Designing a minibinder against a fungal 4'-phosphopantetheinyl transferase domain

The surface this binder covers is a patch of helices and loops, rich in aromatic and basic side chains, on a 4'-phosphopantetheinyl transferase domain-containing protein from Agaricomycetes. Every structure and outcome here is a computer prediction, and none has been tested at the bench.

Target sequence: MAILGIGVDLVHVPHIAAALSRHPSRFPGRILSTSELSDWRKLADAAAAERVRFLAVRWAVKEAAYKALSAAYRPVWHELTYAHGLDGRPMLQYQPKEGPTPRLKALHTSVSHDGEYVIANVLAEEGGGCNRATPAKAPTFARPRAGLKA

Starting binder, 69 residues: MERVPRMSPEERRELVDMILDMMAISGSGPDSEFRLYVLEEMADDPESRRIVREIYEEAEREFRRRRRQ

This is the structural model for those sequences.
Amino acid sequence: MAILGIGVDLVHVPHIAAALSRHPSRFPGRILSTSELSDWRKLADAAAAERVRFLAVRWAVKEAAYKALSAAYRPVWHELTYAHGLDGRPMLQYQPKEGPTPRLKALHTSVSHDGEYVIANVLAEEGGGCNRATPAKAPTFARPRAGLKA
Amino acid sequence: MERVPRMSPEERRELVDMILDMMAISGSGPDSEFRLYVLEEMADDPESRRIVREIYEEAEREFRRRRRQ
Repeated sequence: MAILGIGVDLVHVPHIAAALSRHPSRFPGRILSTSELSDWRKLADAAAAERVRFLAVRWAVKEAAYKALSAAYRPVWHELTYAHGLDGRPMLQYQPKEGPTPRLKALHTSVSHDGEYVIANVLAEEGGGCNRATPAKAPTFARPRAGLKA
Repeated sequence: MERVPRMSPEERRELVDMILDMMAISGSGPDSEFRLYVLEEMADDPESRRIVREIYEEAEREFRRRRRQ
């Protein structure tokens, strides 16, 4: 088994609450993937604490994921999705918008919360052919060329 | 006449304040490259991307200033 990296992040939940309170649309929109935004909308009528924890967990997991992946990849917020699998286990998915599928065997994650804190761990397990000297394509700042054929 | 998207001073301040909140969550200004990637990736055209970069750099300077005292 080859480990690409490990990351940890500790989040002080009131900071998340403050950011959400001041930027109720812009803040979630910057950190959530498309599927996570769908789940977020389903929480529109949920308790404030539940909504804040949803964001805090995803922030912590994604910061930890960046640290775990940074030897070979440059993930952005919306390319990472945190969800639960069929057995209820947390699952983390990394899908770059451009470039090949990452050569990862697994992204293991564990999250815990107590009091005002959330802690997340991510362990990135290499798949066949992962080369730290030749990282997968990072997101580019150049606009993708639109192809139109009539 | 070409229209260039422009933030009002109030809208710009709100975005700077949000970025400062994000920096406070991480407790770090040193991750600026990661956060810059996120902001520039979200911008769909060169002018918007440039504006977002300038705003992020302004927020980063302000964050460092506040931390130094």

At the start, the binder's helix 1 makes the contacts. Its M18, D21, M22, A24 and I25 lie against the target's H15, I16, A19, R22, H23, R26, F27, R30 and W59. Mutations always refer to the binder, and each trial is compared with the current lead, initially this starting design.

Trial 1. D31Y and D45T replace two loop aspartates, neither in steady contact with the target. The variant is predicted to preserve affinity, and the starting design stays the lead. The new residues make no steady contact either, which probably explains the tie, although the pose shifts and binder M42 comes to rest on target R30.

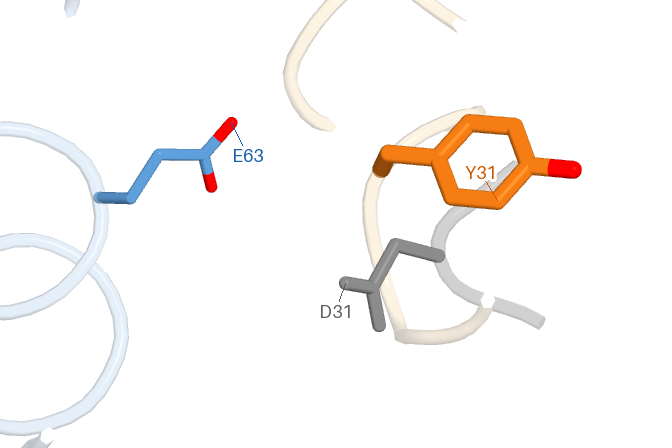
D31Y near target E63, with the old side chain in gray, the new one in orange and the target in blue. Here and below, any dashes link polar atoms that lie close in one sampled model; the discussion ignores those that don't recur across predictions.

Trial 2. L36F changes a helix 2 leucine that has no steady contact with the target. The binder bearing L36F is predicted to engage the target more tightly and becomes the current lead. F36 packs against target Y66, and in the shifted pose binder M22 reaches target W77. The larger ring probably gives helix 2 an aromatic foothold that leucine did not provide.

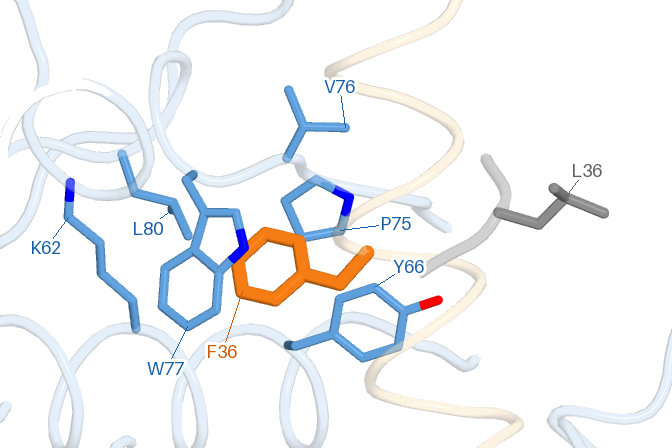
L36F with target Y66, V76 and W77, the old binder overlaid on the new pose.

Trial 3. A24Q lengthens a helix 1 alanine that only grazes target H15. This variant is modelled as binding about as well as the current lead and is not kept. Q24 hydrogen-bonds to H15 and lies against it, while the pose moves and binder E33 forms a salt bridge with target R74. These additions bring no clear benefit, perhaps because exposed polar groups are already well satisfied by water.

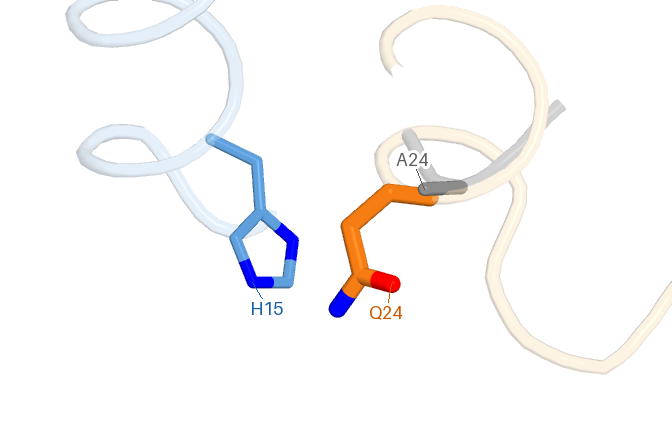
A24Q beside target H15.

Trial 4. D21N, L39I and E60A come together. D21 in helix 1 rests on target A19, forms a salt bridge with R22 and hydrogen-bonds to H23. L39 in helix 2 has no steady partner, and E60 in helix 3 brushes target P144. The combination is predicted to lower affinity and is dropped. N21 keeps only A19, I39 meets target L148, and A60 makes no steady contact. As the pose shifts, binder S26 and R35 gain polar contacts with target W59 and E63, but binder M18 loses target F27 and M22 loses W77. Removing the negative charge beside target R22 is a plausible cause, though it is not tested alone.

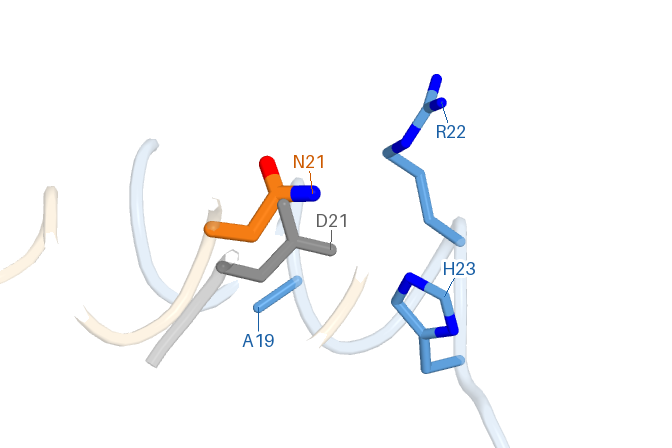
D21N with target A19, R22 and H23.

Trial 5. F36A removes the ring that sits on target Y66, and E57R reverses the charge of a helix 3 residue that skims target K149. This binder is expected to engage less tightly than the current lead and is set aside. The pose changes, and neither new residue holds a steady contact. Lost packing on Y66 is the likelier explanation, but E57R may contribute.

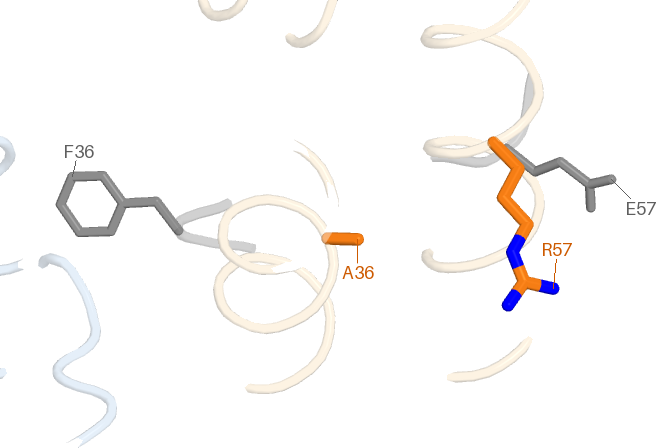
F36A and E57R, the old binder overlaid on the new pose, with no target residue close enough to draw.

Trial 6. R35M and F36N alter neighbors in helix 2, where R35 lightly touches target T140 and F36 lies on target Y66. The variant is a weaker predicted binder, so the lead is unchanged. M35 has no steady partner, and N36 only grazes target Y66 and A142. In the shifted pose, binder S26 hydrogen-bonds to target E63, which apparently cannot make up for the missing aromatic packing.

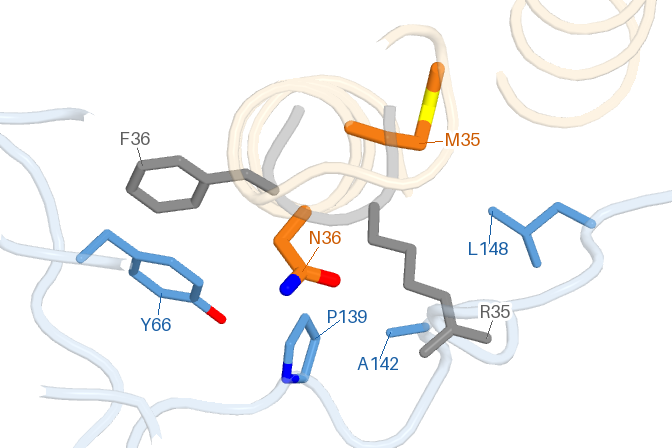
F36N and R35M with target Y66 and A142, the old binder overlaid on the new pose.

Trial 7. F36R replaces the ring on target Y66, while E41N changes a helix 2 glutamate with no steady contact. The pair is predicted to reduce affinity and is not carried forward. The binder repositions, with R36 against target R74, and N41 just reaches target R30, V76, W77 and H78. In this pose, the binder seems to have traded its Y66 packing for an unfavorable meeting of positive charges.

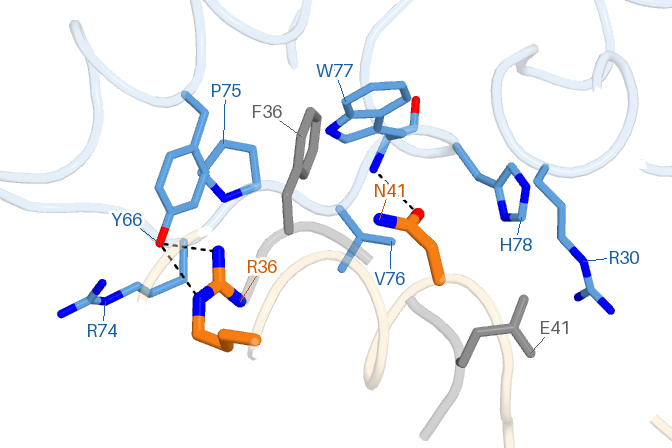
F36R and E41N with target Y66, R74, W77 and H78, the old binder overlaid on the new pose.

Trial 8. S26F and E33Y replace polar residues with aromatics. S26 in helix 1 lightly touches target W59 and E63, and E33 in helix 2 brushes that same E63. This binder is predicted to engage far less tightly and is discarded. It cannot be placed on the target with confidence, so there are no new contacts to read. Either ring might crowd the interface.

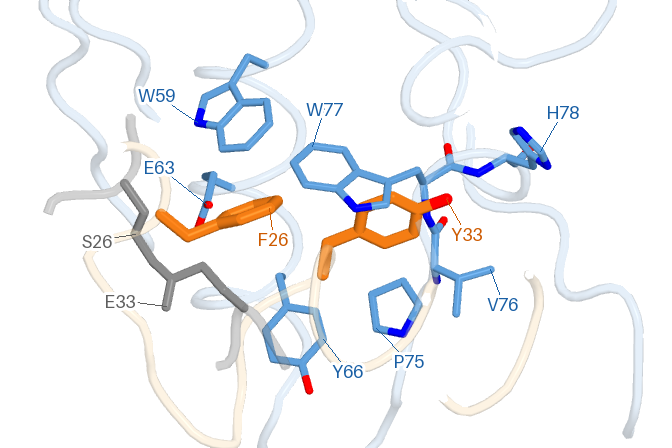
E33Y and S26F with target W59, E63 and Y66, the variant overlaid on the earlier design's pose.

Trial 9. I25T changes a helix 1 residue nestled among target H15, I16, F27 and W59, and E40I changes a helix 2 residue resting on target V76. The variant is computed to be a much weaker binder and is dropped. No reliable binding position emerges. Threonine is smaller and more polar than isoleucine, so it probably suits that largely hydrophobic pocket poorly, though E40I could share the blame.

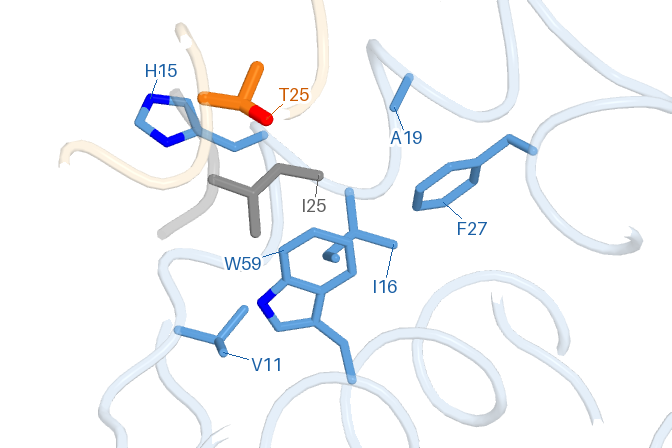
I25T with target H15, I16, F27 and W59, the variant overlaid on the earlier design's pose.

Trial 10. R35Q, E41Q and R53T each remove a charge. R35 skims target T140, E41 has no steady partner, and R53 in helix 3 lies against target A150. The set is predicted to lower affinity, and the lead stands. The pose moves, neither glutamine makes a steady contact, and T53 just brushes target F141. These small contact changes don't really explain the loss.

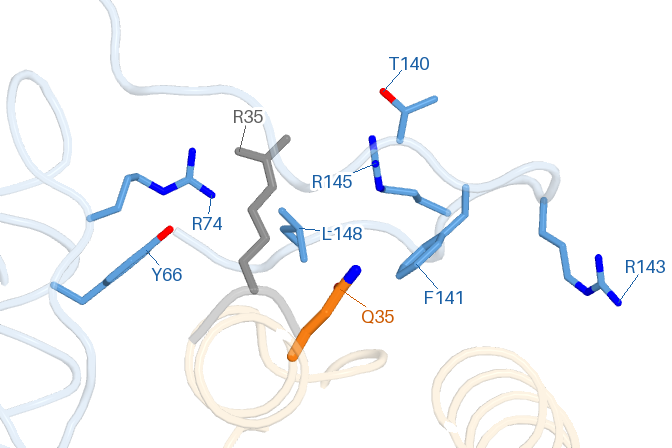
R35Q with target Y66, R74, T140 and F141.

Trial 11. M22F changes the helix 1 methionine lying against target F27, W59 and W77, and E57Q neutralizes the glutamate that skims target K149. This binder is modelled as engaging less tightly and is not kept. F22 retains F27 and W59 but loses W77, Q57 has no steady contact, and binder M18 slips off F27 as the pose shifts. A flexible methionine may fit among these rings better than a rigid phenylalanine, although M22F is not isolated here.

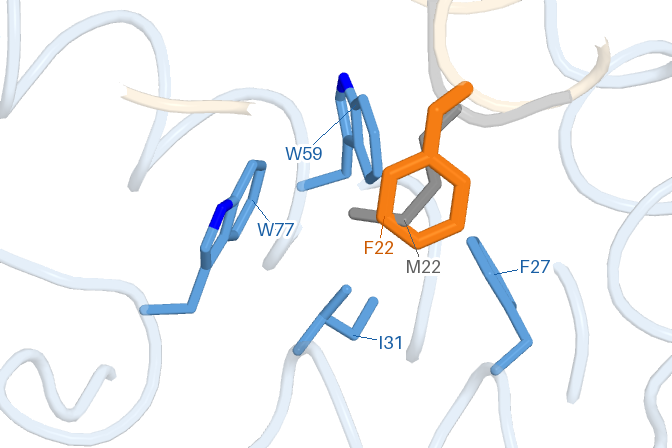
M22F with target F27, W59 and W77.

Trial 12. E14W replaces a helix 1 glutamate in faint contact with target R22, H23 and R26. The E14W variant is a weaker predicted binder than the current lead, which stays. In a shifted pose, W14 hydrogen-bonds to H23 and packs against H23 and R26, so the contacts alone don't explain the result. A negative charge may be worth more than extra bulk next to these arginines.

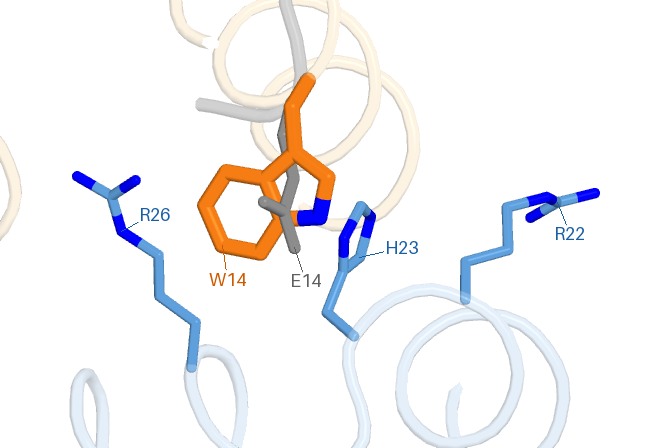
E14W with target R22, H23 and R26.

Trial 13. M18L, F36R and Y37R span helices 1 and 2. M18 lies against target H23, R26, F27 and R30, F36 sits on target Y66, and Y37 grazes target R30 and W77. The combination is predicted to enhance affinity and becomes the current lead. L18 keeps H23 and F27, with a backbone hydrogen bond to H23. R37 forms a salt bridge with target E63 and packs on Y66 and W77, while R36 only brushes target Y66, R74, P75 and V76. In the new pose, binder E33 pairs with R74 and binder V38 meets W77. Arginine suits a site with an acid beside aromatic rings, and R37 taking over Y66 may be why F36R is tolerated here, unlike in trial 7. Still, no mutation of the three is tested alone.

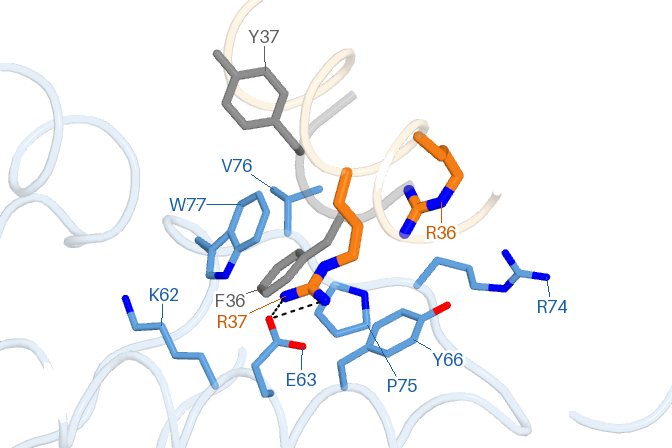
Y37R and F36R with target E63, Y66, R74 and W77.

Trial 14. D17M changes a helix 1 aspartate that grazes target H23, and E41N shortens a glutamate that now lies against target R30, W77 and H78, hydrogen-bonding to H78 and the backbone of W77 and H78. This binder is expected to engage more tightly and takes over as the current lead. M17 still only grazes H23. N41 keeps the W77 packing and a hydrogen bond to H78, and bonds to the backbone of R30, while binder E40 settles on target V76. The shorter amide may fit this pose better, but it also appeared in the unsuccessful trial 7, and D17M could contribute.

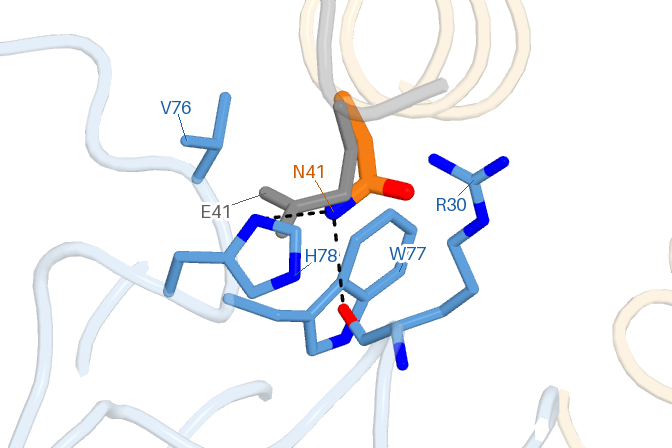
E41N with target R30, W77 and H78.

Trial 15. L18F enlarges the leucine on target H23 and F27, and A24T changes the alanine that now makes a backbone hydrogen bond to target H15. The variant is about level with the current lead in predicted binding and is not adopted. F18 extends to target R26 and R30, T24 packs on H15, and binder L15 reaches R26. However, both backbone hydrogen bonds disappear, and binder M22, F34 and M42 lose target F27, W59 and R30, respectively. Gains and losses seem to cancel.

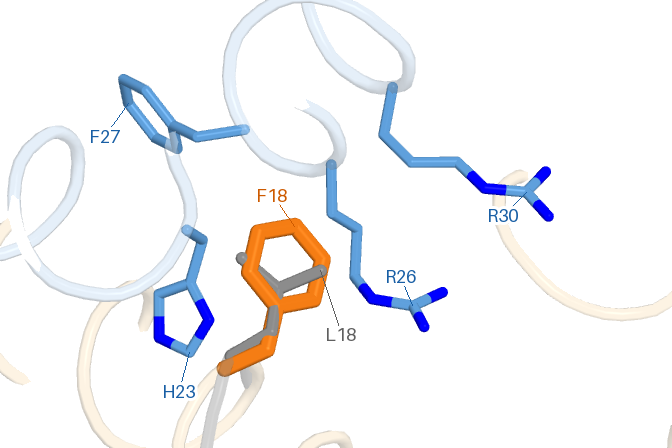
L18F with target H23, R26, F27 and R30.

Trial 16. I25V shortens the residue held by target H15, I16, F27 and W59, and R37Q neutralizes the one spanning target E63, Y66 and W77. The pair is predicted to lower affinity sharply and is dropped. No dependable complex is obtained. Valine may underfill the pocket and glutamine cannot form a salt bridge with E63, so either could be responsible.

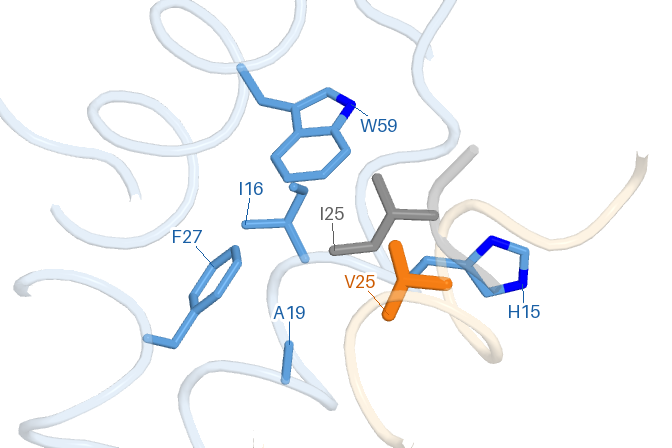
I25V with target H15, I16, F27 and W59, the variant overlaid on the earlier design's pose.

Trial 17. E11Y replaces a helix 1 glutamate that only skims target R26. This binder is computed to engage about as tightly as the current lead, which is retained. Y11 lies against R26, but a contact at the rim of the site apparently adds little.

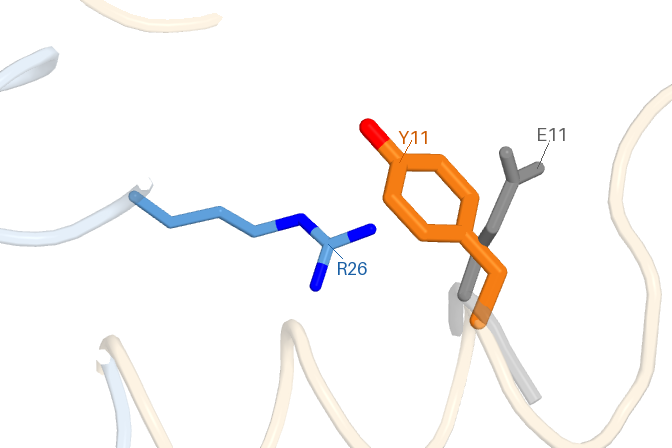
E11Y beside target R26.

Trial 18. D21Y, I25F and R37W each introduce a ring. D21 contacts target A19, R22 and H23, I25 sits among target H15, I16, F27 and W59, and R37 spans target E63, Y66 and W77. The variant is a far weaker predicted binder and is not kept. Its placement is too uncertain to give contacts. The mutations remove the charges that paired with R22 and E63 and may overfill the pocket around binder position 25, but their effects cannot be separated.

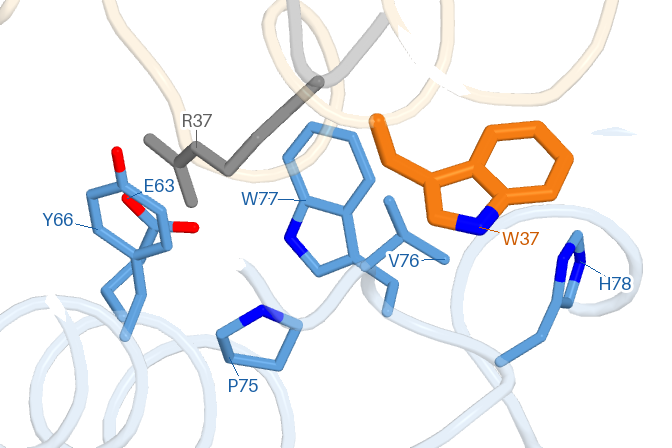
R37W with target E63, Y66 and W77, the variant overlaid on the earlier design's pose.

The best design overall is the lead from trial 14, which differs from the start by D17M, M18L, L36R, Y37R and E41N. It is predicted to bind far better than the starting binder, with a confidently modelled interface.

Final sequence: MERVPRMSPEERRELVMLILDMMAISGSGPDSEFRRRVLENMADDPESRRIVREIYEEAEREFRRRRRQ

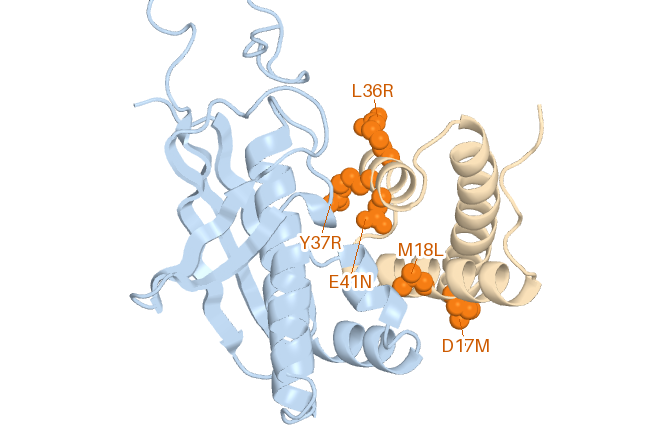
The final complex, with the target in pale blue, the binder in pale orange and the side chains that differ from the start as orange spheres.

For this target, the predictions favor a binder that engages with both helix 1 and helix 2. On helix 1, they favor isoleucine at 25 among target H15, I16, F27 and W59, flexible methionine at 22 among target F27, W59 and W77, and a hydrophobic residue such as leucine at 18 against target H23 and F27. Acids at binder positions 14 and 21 complement target R26 and R22.

On helix 2, they favor covering target Y66, first with F36 and later with R37, which also pairs with target E63. Binder F34 and V38 supply hydrophobic packing on target W77, E33 pairs with target R74, and a short amide at 41 hydrogen-bonds to target H78 and the backbone of R30.

The predictions argue against resizing I25, removing the charges at binder positions 14, 21 or 37, leaving target Y66 uncovered, or putting rings at binder positions 26 and 33 together, though most of these warnings rest on combined mutations. Extra contacts from binder positions 11 and 24 bring no clear predicted gain.